User: How can a nanobody grip a site where greasy side chains, spread over strands and loops, are mixed with polar groups that need hydrogen-bond partners once buried? My target is a dirigent protein from a flowering plant.

Target: MAITQTKLFLFSLIVSSTILTTKSELLSSKREKLTRFRLHVQNIIAGSNATVATVAQASMTNQSATLFGQVAVVDDVVTVDPETSSKNMGRVQGLVAFTSQSEMVLSMSMTFVFTEGKYNGSDLTVMGRNLLSLKVREMPIIGGTGLFRLARGYVRTSTYSSDLKKGLIVLVYDFYVYHY

Starting nanobody: DVQLVESGGGLVQAGGSLRLSCAASGFPFKFFIMYWGRQAPGKGREWVSGILWDGSDTAYASSVKGRFTISRDNAKNTLYLQMNNLKPEDTALYYCAKPINYLTGPGGPEGYFYWGQGTQVTVSS

Predicted structure:
Amino acid sequence: MAITQTKLFLFSLIVSSTILTTKSELLSSKREKLTRFRLHVQNIIAGSNATVATVAQASMTNQSATLFGQVAVVDDVVTVDPETSSKNMGRVQGLVAFTSQSEMVLSMSMTFVFTEGKYNGSDLTVMGRNLLSLKVREMPIIGGTGLFRLARGYVRTSTYSSDLKKGLIVLVYDFYVYHY
Amino acid sequence: DVQLVESGGGLVQAGGSLRLSCAASGFPFKFFIMYWGRQAPGKGREWVSGILWDGSDTAYASSVKGRFTISRDNAKNTLYLQMNNLKPEDTALYYCAKPINYLTGPGGPEGYFYWGQGTQVTVSS
Repeated sequence: MAITQTKLFLFSLIVSSTILTTKSELLSSKREKLTRFRLHVQNIIAGSNATVATVAQASMTNQSATLFGQVAVVDDVVTVDPETSSKNMGRVQGLVAFTSQSEMVLSMSMTFVFTEGKYNGSDLTVMGRNLLSLKVREMPIIGGTGLFRLARGYVRTSTYSSDLKKGLIVLVYDFYVYHY
Repeated sequence: DVQLVESGGGLVQAGGSLRLSCAASGFPFKFFIMYWGRQAPGKGREWVSGILWDGSDTAYASSVKGRFTISRDNAKNTLYLQMNNLKPEDTALYYCAKPINYLTGPGGPEGYFYWGQGTQVTVSS
């Protein structure tokens, strides 16, 4: 009824050897790379040119200290540098919602769609929890298409600058992308 | 419950000064852009000034720029408006405002803000 130490040892060696061989063959046939880059998001929250629209709220949202239950859609220009006149690299589009009754938390489902440069026609999807009390917020990259097919990784984002007269908040996004 | 309570209004002669205060409660004040607005008799409500959550950026209507200064004390949950060189056209009911939507800035629809009851400022010539 008890497995002998010799049988356990031999099983462990066989499993370990098979795993190492398979991993080596997989690595030699598929070369994953780390790509790092920085982009800026031009988030216009007010005025006739706003790129953010609130589309739903709960009956309690108006009295919620954390805006719980509010949902918005976003369609922001993405630029290389912080300036609005900088090269347009595409857009970030998605859905955000306030999902905490106790903290200022955005649940975000955002896709970065590239329309310029070597990633033109590709996208990256970021889906995560954005706790607004943090200066730097981290969210996972859950996938992509085109050159970013099977991508994984994360972003780090923070507020770069603001222009309250224009209703503009510029966000910086640092991308850490593992892909093939 | 969101509460915004304005104070510091009154009667002042042209060229004088007033300091308005807005005590805020029922929300995490330090995460919100805050605003002052005003409503003159027989007119619609207009924005006056706004201030970023950490006080690092401010904006003013052209009619008050250089005369009015917005500030905030996040430890006291209090918004301020220092009004200098007051003119008769500054006579209005002054309101502090909190955006309902975190993502709504200056110039958004009026229904997207919580407004206080206001404090009356009257500037005599």

Model: It has to cover the nonpolar surface closely without stranding those polar groups. All structures and binding effects here are computed estimates, with no experimental test behind them. The starting nanobody has no reliable predicted placement on the target, and it is the current lead until a step improves on it. Numbering runs sequentially along each chain, with no antibody scheme.

User: What happens with F32->Y + I33->T in the binder's CDR1?

Model: Predicted binding is reduced. Both replacements add a hydroxyl and make the loop more polar, but neither version docks convincingly, so contacts cannot explain the difference.

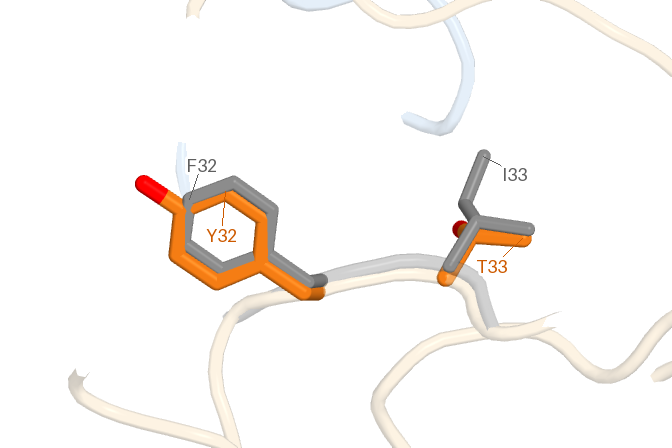
F32->Y + I33->T is shown with the old binder laid onto the new pose, old side chains gray and new ones orange, and no target residue (otherwise blue) near enough to draw. In every panel, a dashed line is a polar contact in that particular model; a bond that most other predictions lack is treated as absent in the text.

User: And F31->S in CDR1 + Y102->W in CDR3?

Model: This pair is expected to hurt. One aromatic ring disappears and another grows, while the binder's position stays uncertain. Neither replacement can be singled out.

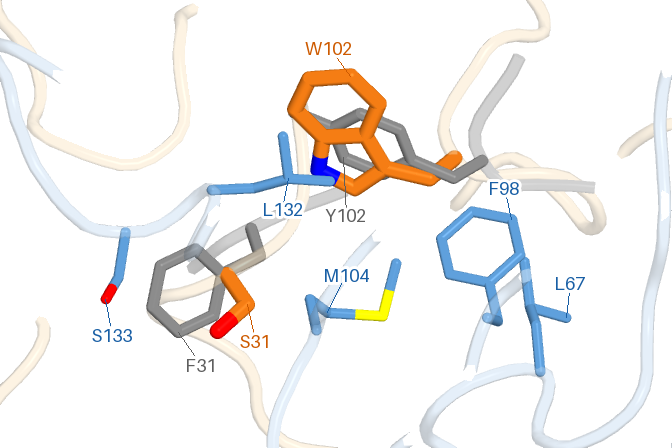
F31->S + Y102->W appears beside target L67, F98, M104, L132 and S133.

User: What about T104->I + G105->M in CDR3?

Model: The step is predicted to be deleterious. It adds hydrophobic bulk and gives up glycine's backbone freedom, though without a trustworthy complex the cause remains open.

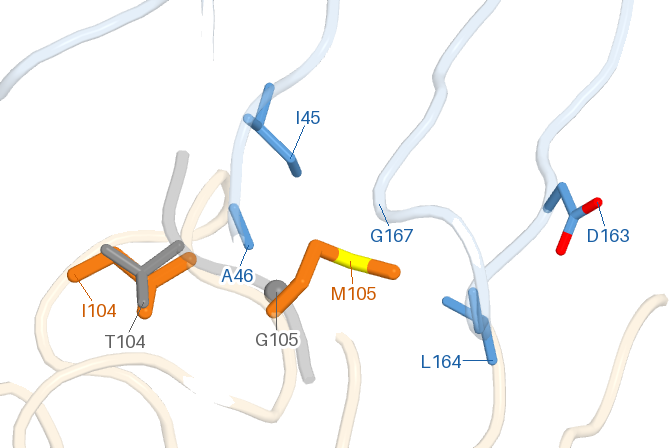
T104->I + G105->M is drawn with target I45, A46, D163, L164 and G167.

User: How does L52->F in CDR2 + L103->I in CDR3 fare?

Model: It reduces predicted binding, so the starting sequence remains the current lead. One leucine becomes aromatic and the other branches closer to the backbone, and there is still no dependable interface to interpret.

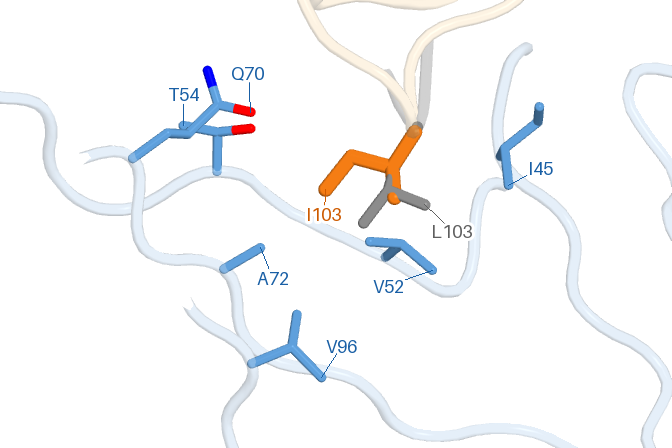
L103->I is shown among target I45, V52, T54, Q70, A72 and V96.

User: What about P28->L in CDR1 + L52->I in CDR2?

Model: Predicted binding is greatly improved, and this becomes the current lead. The binder now takes a defined position. Its L28 lies against target A65 and M104, and its backbone hydrogen-bonds to that of A65. Binder I52 rests against target S162.

Leucine offers a longer nonpolar side chain than proline, frees the backbone and restores an amide hydrogen, any of which could help CDR1 settle. Because the replacements arrive together, however, the credit belongs to the pair.

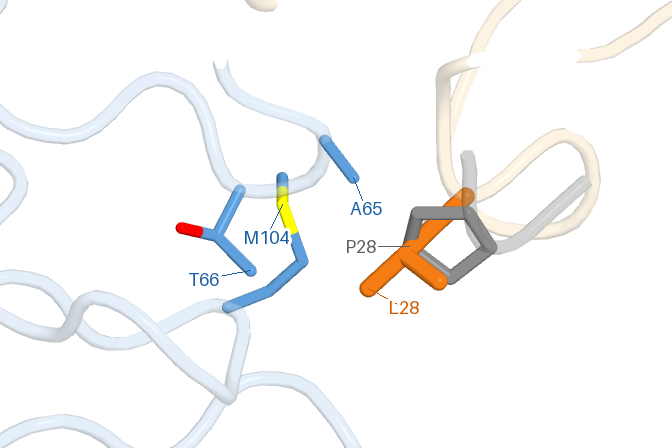
P28->L appears next to target A65, T66 and M104.

User: From that design, what does N101->T in CDR3 do?

Model: It is expected to hurt badly. Binder N101 sits against target T54 and Q70 and hydrogen-bonds to both, whereas with threonine the whole binder loses its reliable placement. Threonine can also form hydrogen bonds, but its short, branched side chain probably cannot match the amide's reach and geometry. N101 stays.

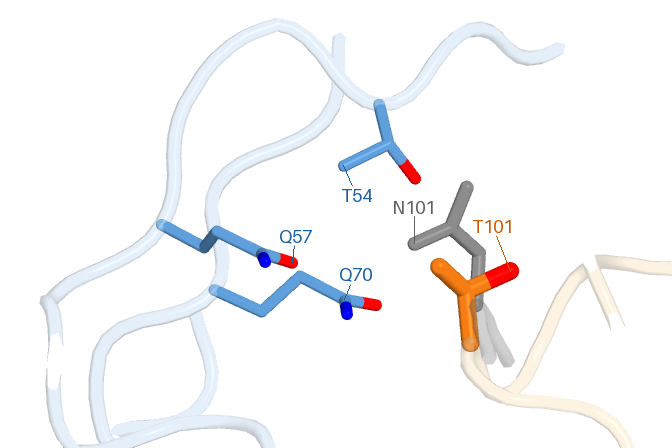
N101->T is drawn with target T54, Q57 and Q70.

User: And Y112->L, further along CDR3?

Model: This is predicted to be beneficial, and it joins the current lead. Neither tyrosine nor leucine keeps up a contact with the target here. Elsewhere, binder I52 gains contact with target L164. An indirect effect through loop shape is possible, but local contacts do not explain the gain.

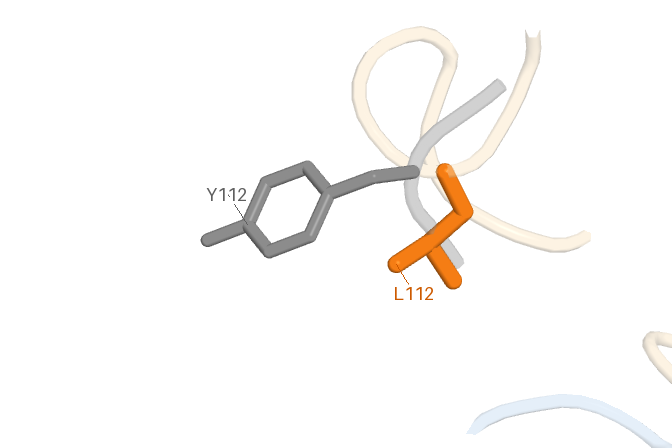
Y112->L is shown with no target residue close enough to draw.

User: What comes of W53->I in CDR2 + N101->Q in CDR3?

Model: Predicted binding is sharply reduced. In the current lead, W53 leans on target I169 and N101 hydrogen-bonds to target T54 and Q70. After the step, no credible docking remains. Glutamine keeps the amide but carries it further out, which would fit a need for precise reach at 101. Losing the large tryptophan ring could equally be responsible, and both replacements are dropped.

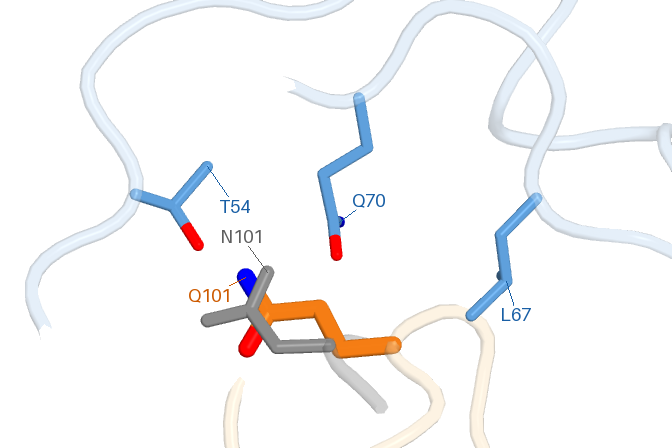
N101->Q appears with target T54, L67 and Q70.

User: How about P106->V in CDR3?

Model: It is predicted to be strongly deleterious. Binder P106 nestles against target L164, while the valine variant has no well-defined position on the target. Since valine is also small and nonpolar, the likely loss is proline's ring shape or its restraint on the loop. The proline stays.

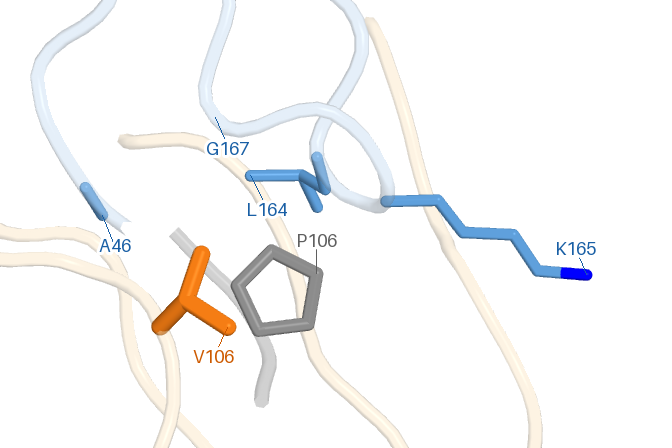
P106->V is shown near target A46, L164, K165 and G167.

User: What does L103->F + F113->Y in CDR3 give?

Model: Predicted binding is improved, and both replacements enter the current lead. Where binder L103 meets only target I45, F103 reaches I45, V52, A72 and V96. Its broad ring plausibly fills this hydrophobic patch more completely. Position 113 has no lasting target contact before or after, so F103 is the more obvious explanation, although it is not tested alone.

Binder Y102 also gains contact with target L67. In exchange, binder I52 loses target L164, binder N101 loses its hydrogen bond to target T54, and binder Y114 loses its bond to the backbone of target N62.

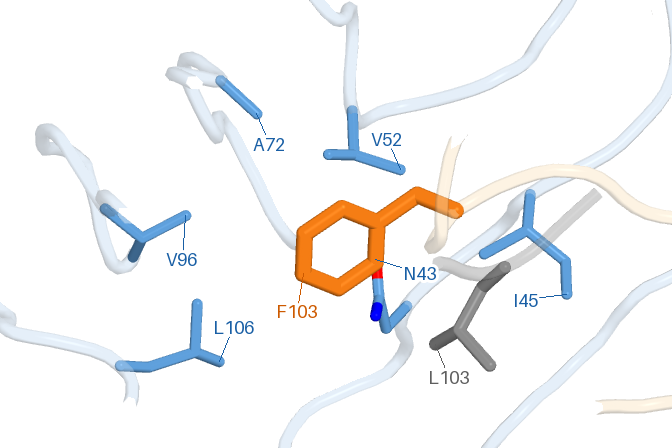
L103->F is drawn among target N43, I45, V52, A72, V96 and L106.

User: And W53->L + P106->Y?

Model: Together they are expected to hurt a great deal, so the current lead stands. Leucine fails to keep the tryptophan's contact with target I169. At binder 106, proline's contact with target L164 gives way to a backbone-to-backbone hydrogen bond with target G47. That bond apparently cannot make up for the lost nonpolar contacts or loop restraint.

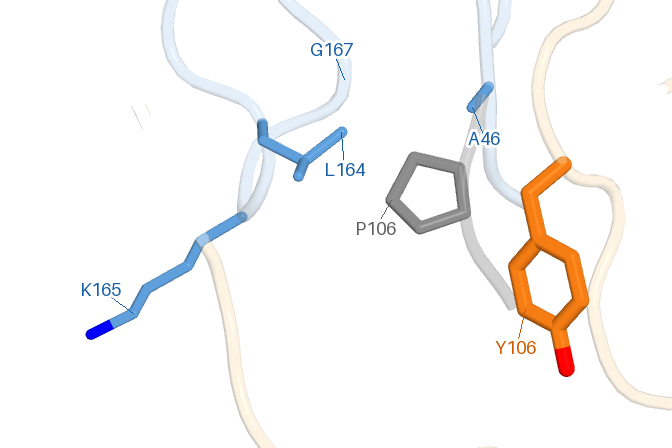
P106->Y appears beside target A46, L164, K165 and G167.

User: What about W53->F alone?

Model: Predicted binding is reduced. Phenylalanine is still aromatic, yet it too loses steady contact with target I169. This step isolates position 53 and suggests that the reach of tryptophan's double ring matters, consistent with the paired steps containing isoleucine and leucine. W53 is kept.

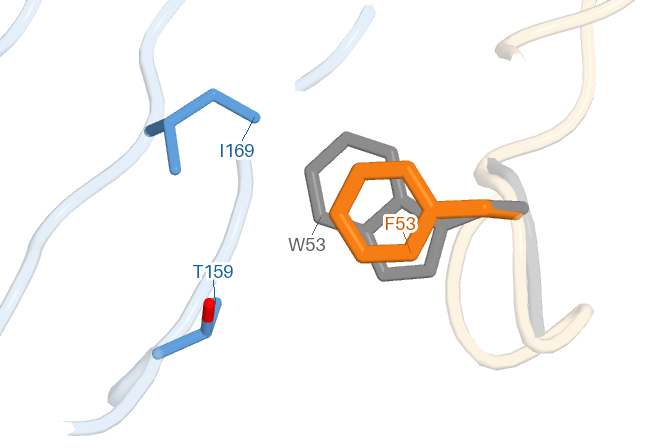
W53->F is shown with target T159 and I169.

User: How does T104->W + Y114->Q in CDR3 turn out?

Model: The pair is predicted to be highly deleterious and is not kept. Binder T104 only grazes target I45, whereas W104 makes a main-chain hydrogen bond with I45 and lies against target A46. Binder 114 just brushes target N62 in either form.

Elsewhere, the backbone of binder F103 gains a hydrogen bond to target T54, but binder L28 loses its packing with target A65, as does binder P106 with target L164. The bulky tryptophan may shift the binder off established contacts, though a contribution from Q114 cannot be excluded.

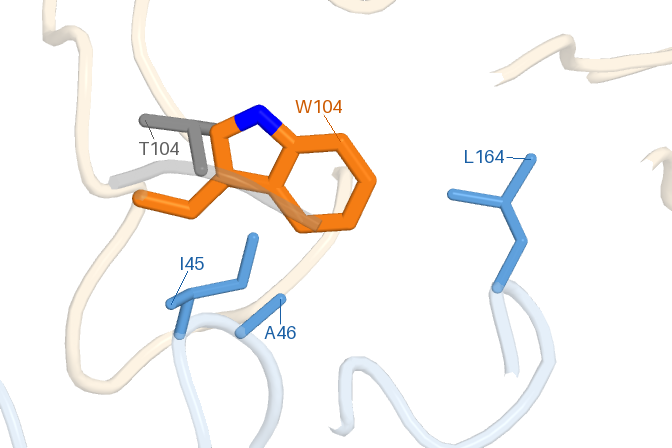
T104->W is drawn next to target I45, A46 and L164.

User: What does G111->D in CDR3 do?

Model: Predicted binding is essentially unchanged, and the current lead keeps its glycine. Neither residue engages the target consistently, so the added charge probably stays in solvent.

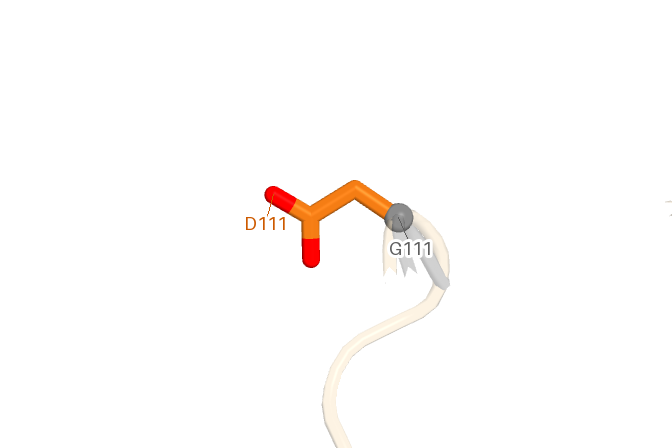
G111->D appears without any target residue in drawing range.

User: And S56->R in CDR2?

Model: It is predicted to be about neutral and is not carried forward. Binder S56 skims target S162, while arginine finds no stable partner. Neighboring binder D57 gains a hydrogen bond to S162 and is no longer close to the like charge of target D163, but binder I52 loses its contact with S162. These changes may roughly cancel.

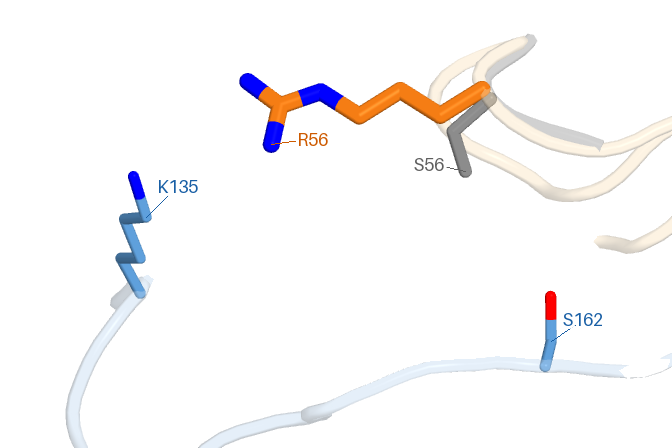
S56->R is shown with target K135 and S162.

User: Which design comes out best overall?

Model: It is the one carrying P28->L + L52->I + L103->F + Y112->L + F113->Y. Its predicted binding is greatly improved over the start, and its interface is modeled with confidence.

Final nanobody: DVQLVESGGGLVQAGGSLRLSCAASGFLFKFFIMYWGRQAPGKGREWVSGIIWDGSDTAYASSVKGRFTISRDNAKNTLYLQMNNLKPEDTALYYCAKPINYFTGPGGPEGLYYWGQGTQVTVSS

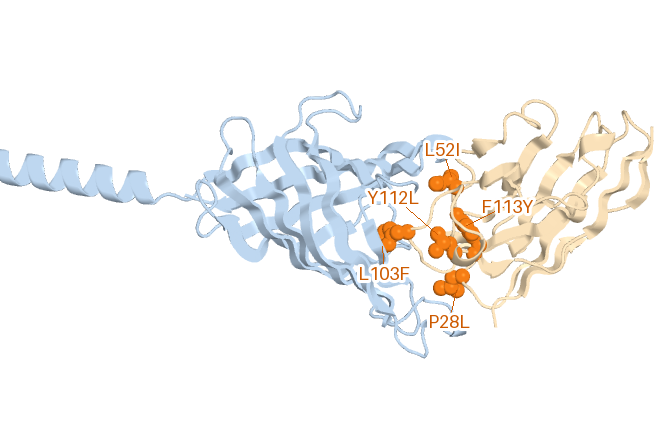
The whole final complex shows the target in pale blue and the binder in pale orange, with side chains that differ from the start as orange spheres.

User: So what does this target want from a binder?

Model: The predictions favor broad nonpolar coverage around a few well-placed hydrogen bonds. In CDR3, that means an aromatic F103 over target I45, V52, A72 and V96, with Y102 against target L67, F98, M104 and L132. In CDR1, hydrophobic L28, F31 and F32 gather around target M104, while binder I33 meets target L164. In CDR2, I52 lies on target S162 and the large W53 ring reaches target I169. Apart from W53, these preferences rest on modeled contacts and paired replacements.

The predictions also favor asparagine at binder 101, hydrogen-bonded to target Q70, and proline at 106, against target L164. Backbone bonds from binder Y102 to target Q70 and from binder G105 to target I45 complete that loop's fit. Away from direct contact, leucine is preferred to tyrosine at 112, and charged replacements at 56 and 111 appear tolerated without benefit.

The changes to avoid are shrinking W53, altering the reach of N101, removing P106 and, less certainly, adding bulk at binder 104 and 105. A new hydrogen bond is not expected to help when it comes at the cost of the established nonpolar fit.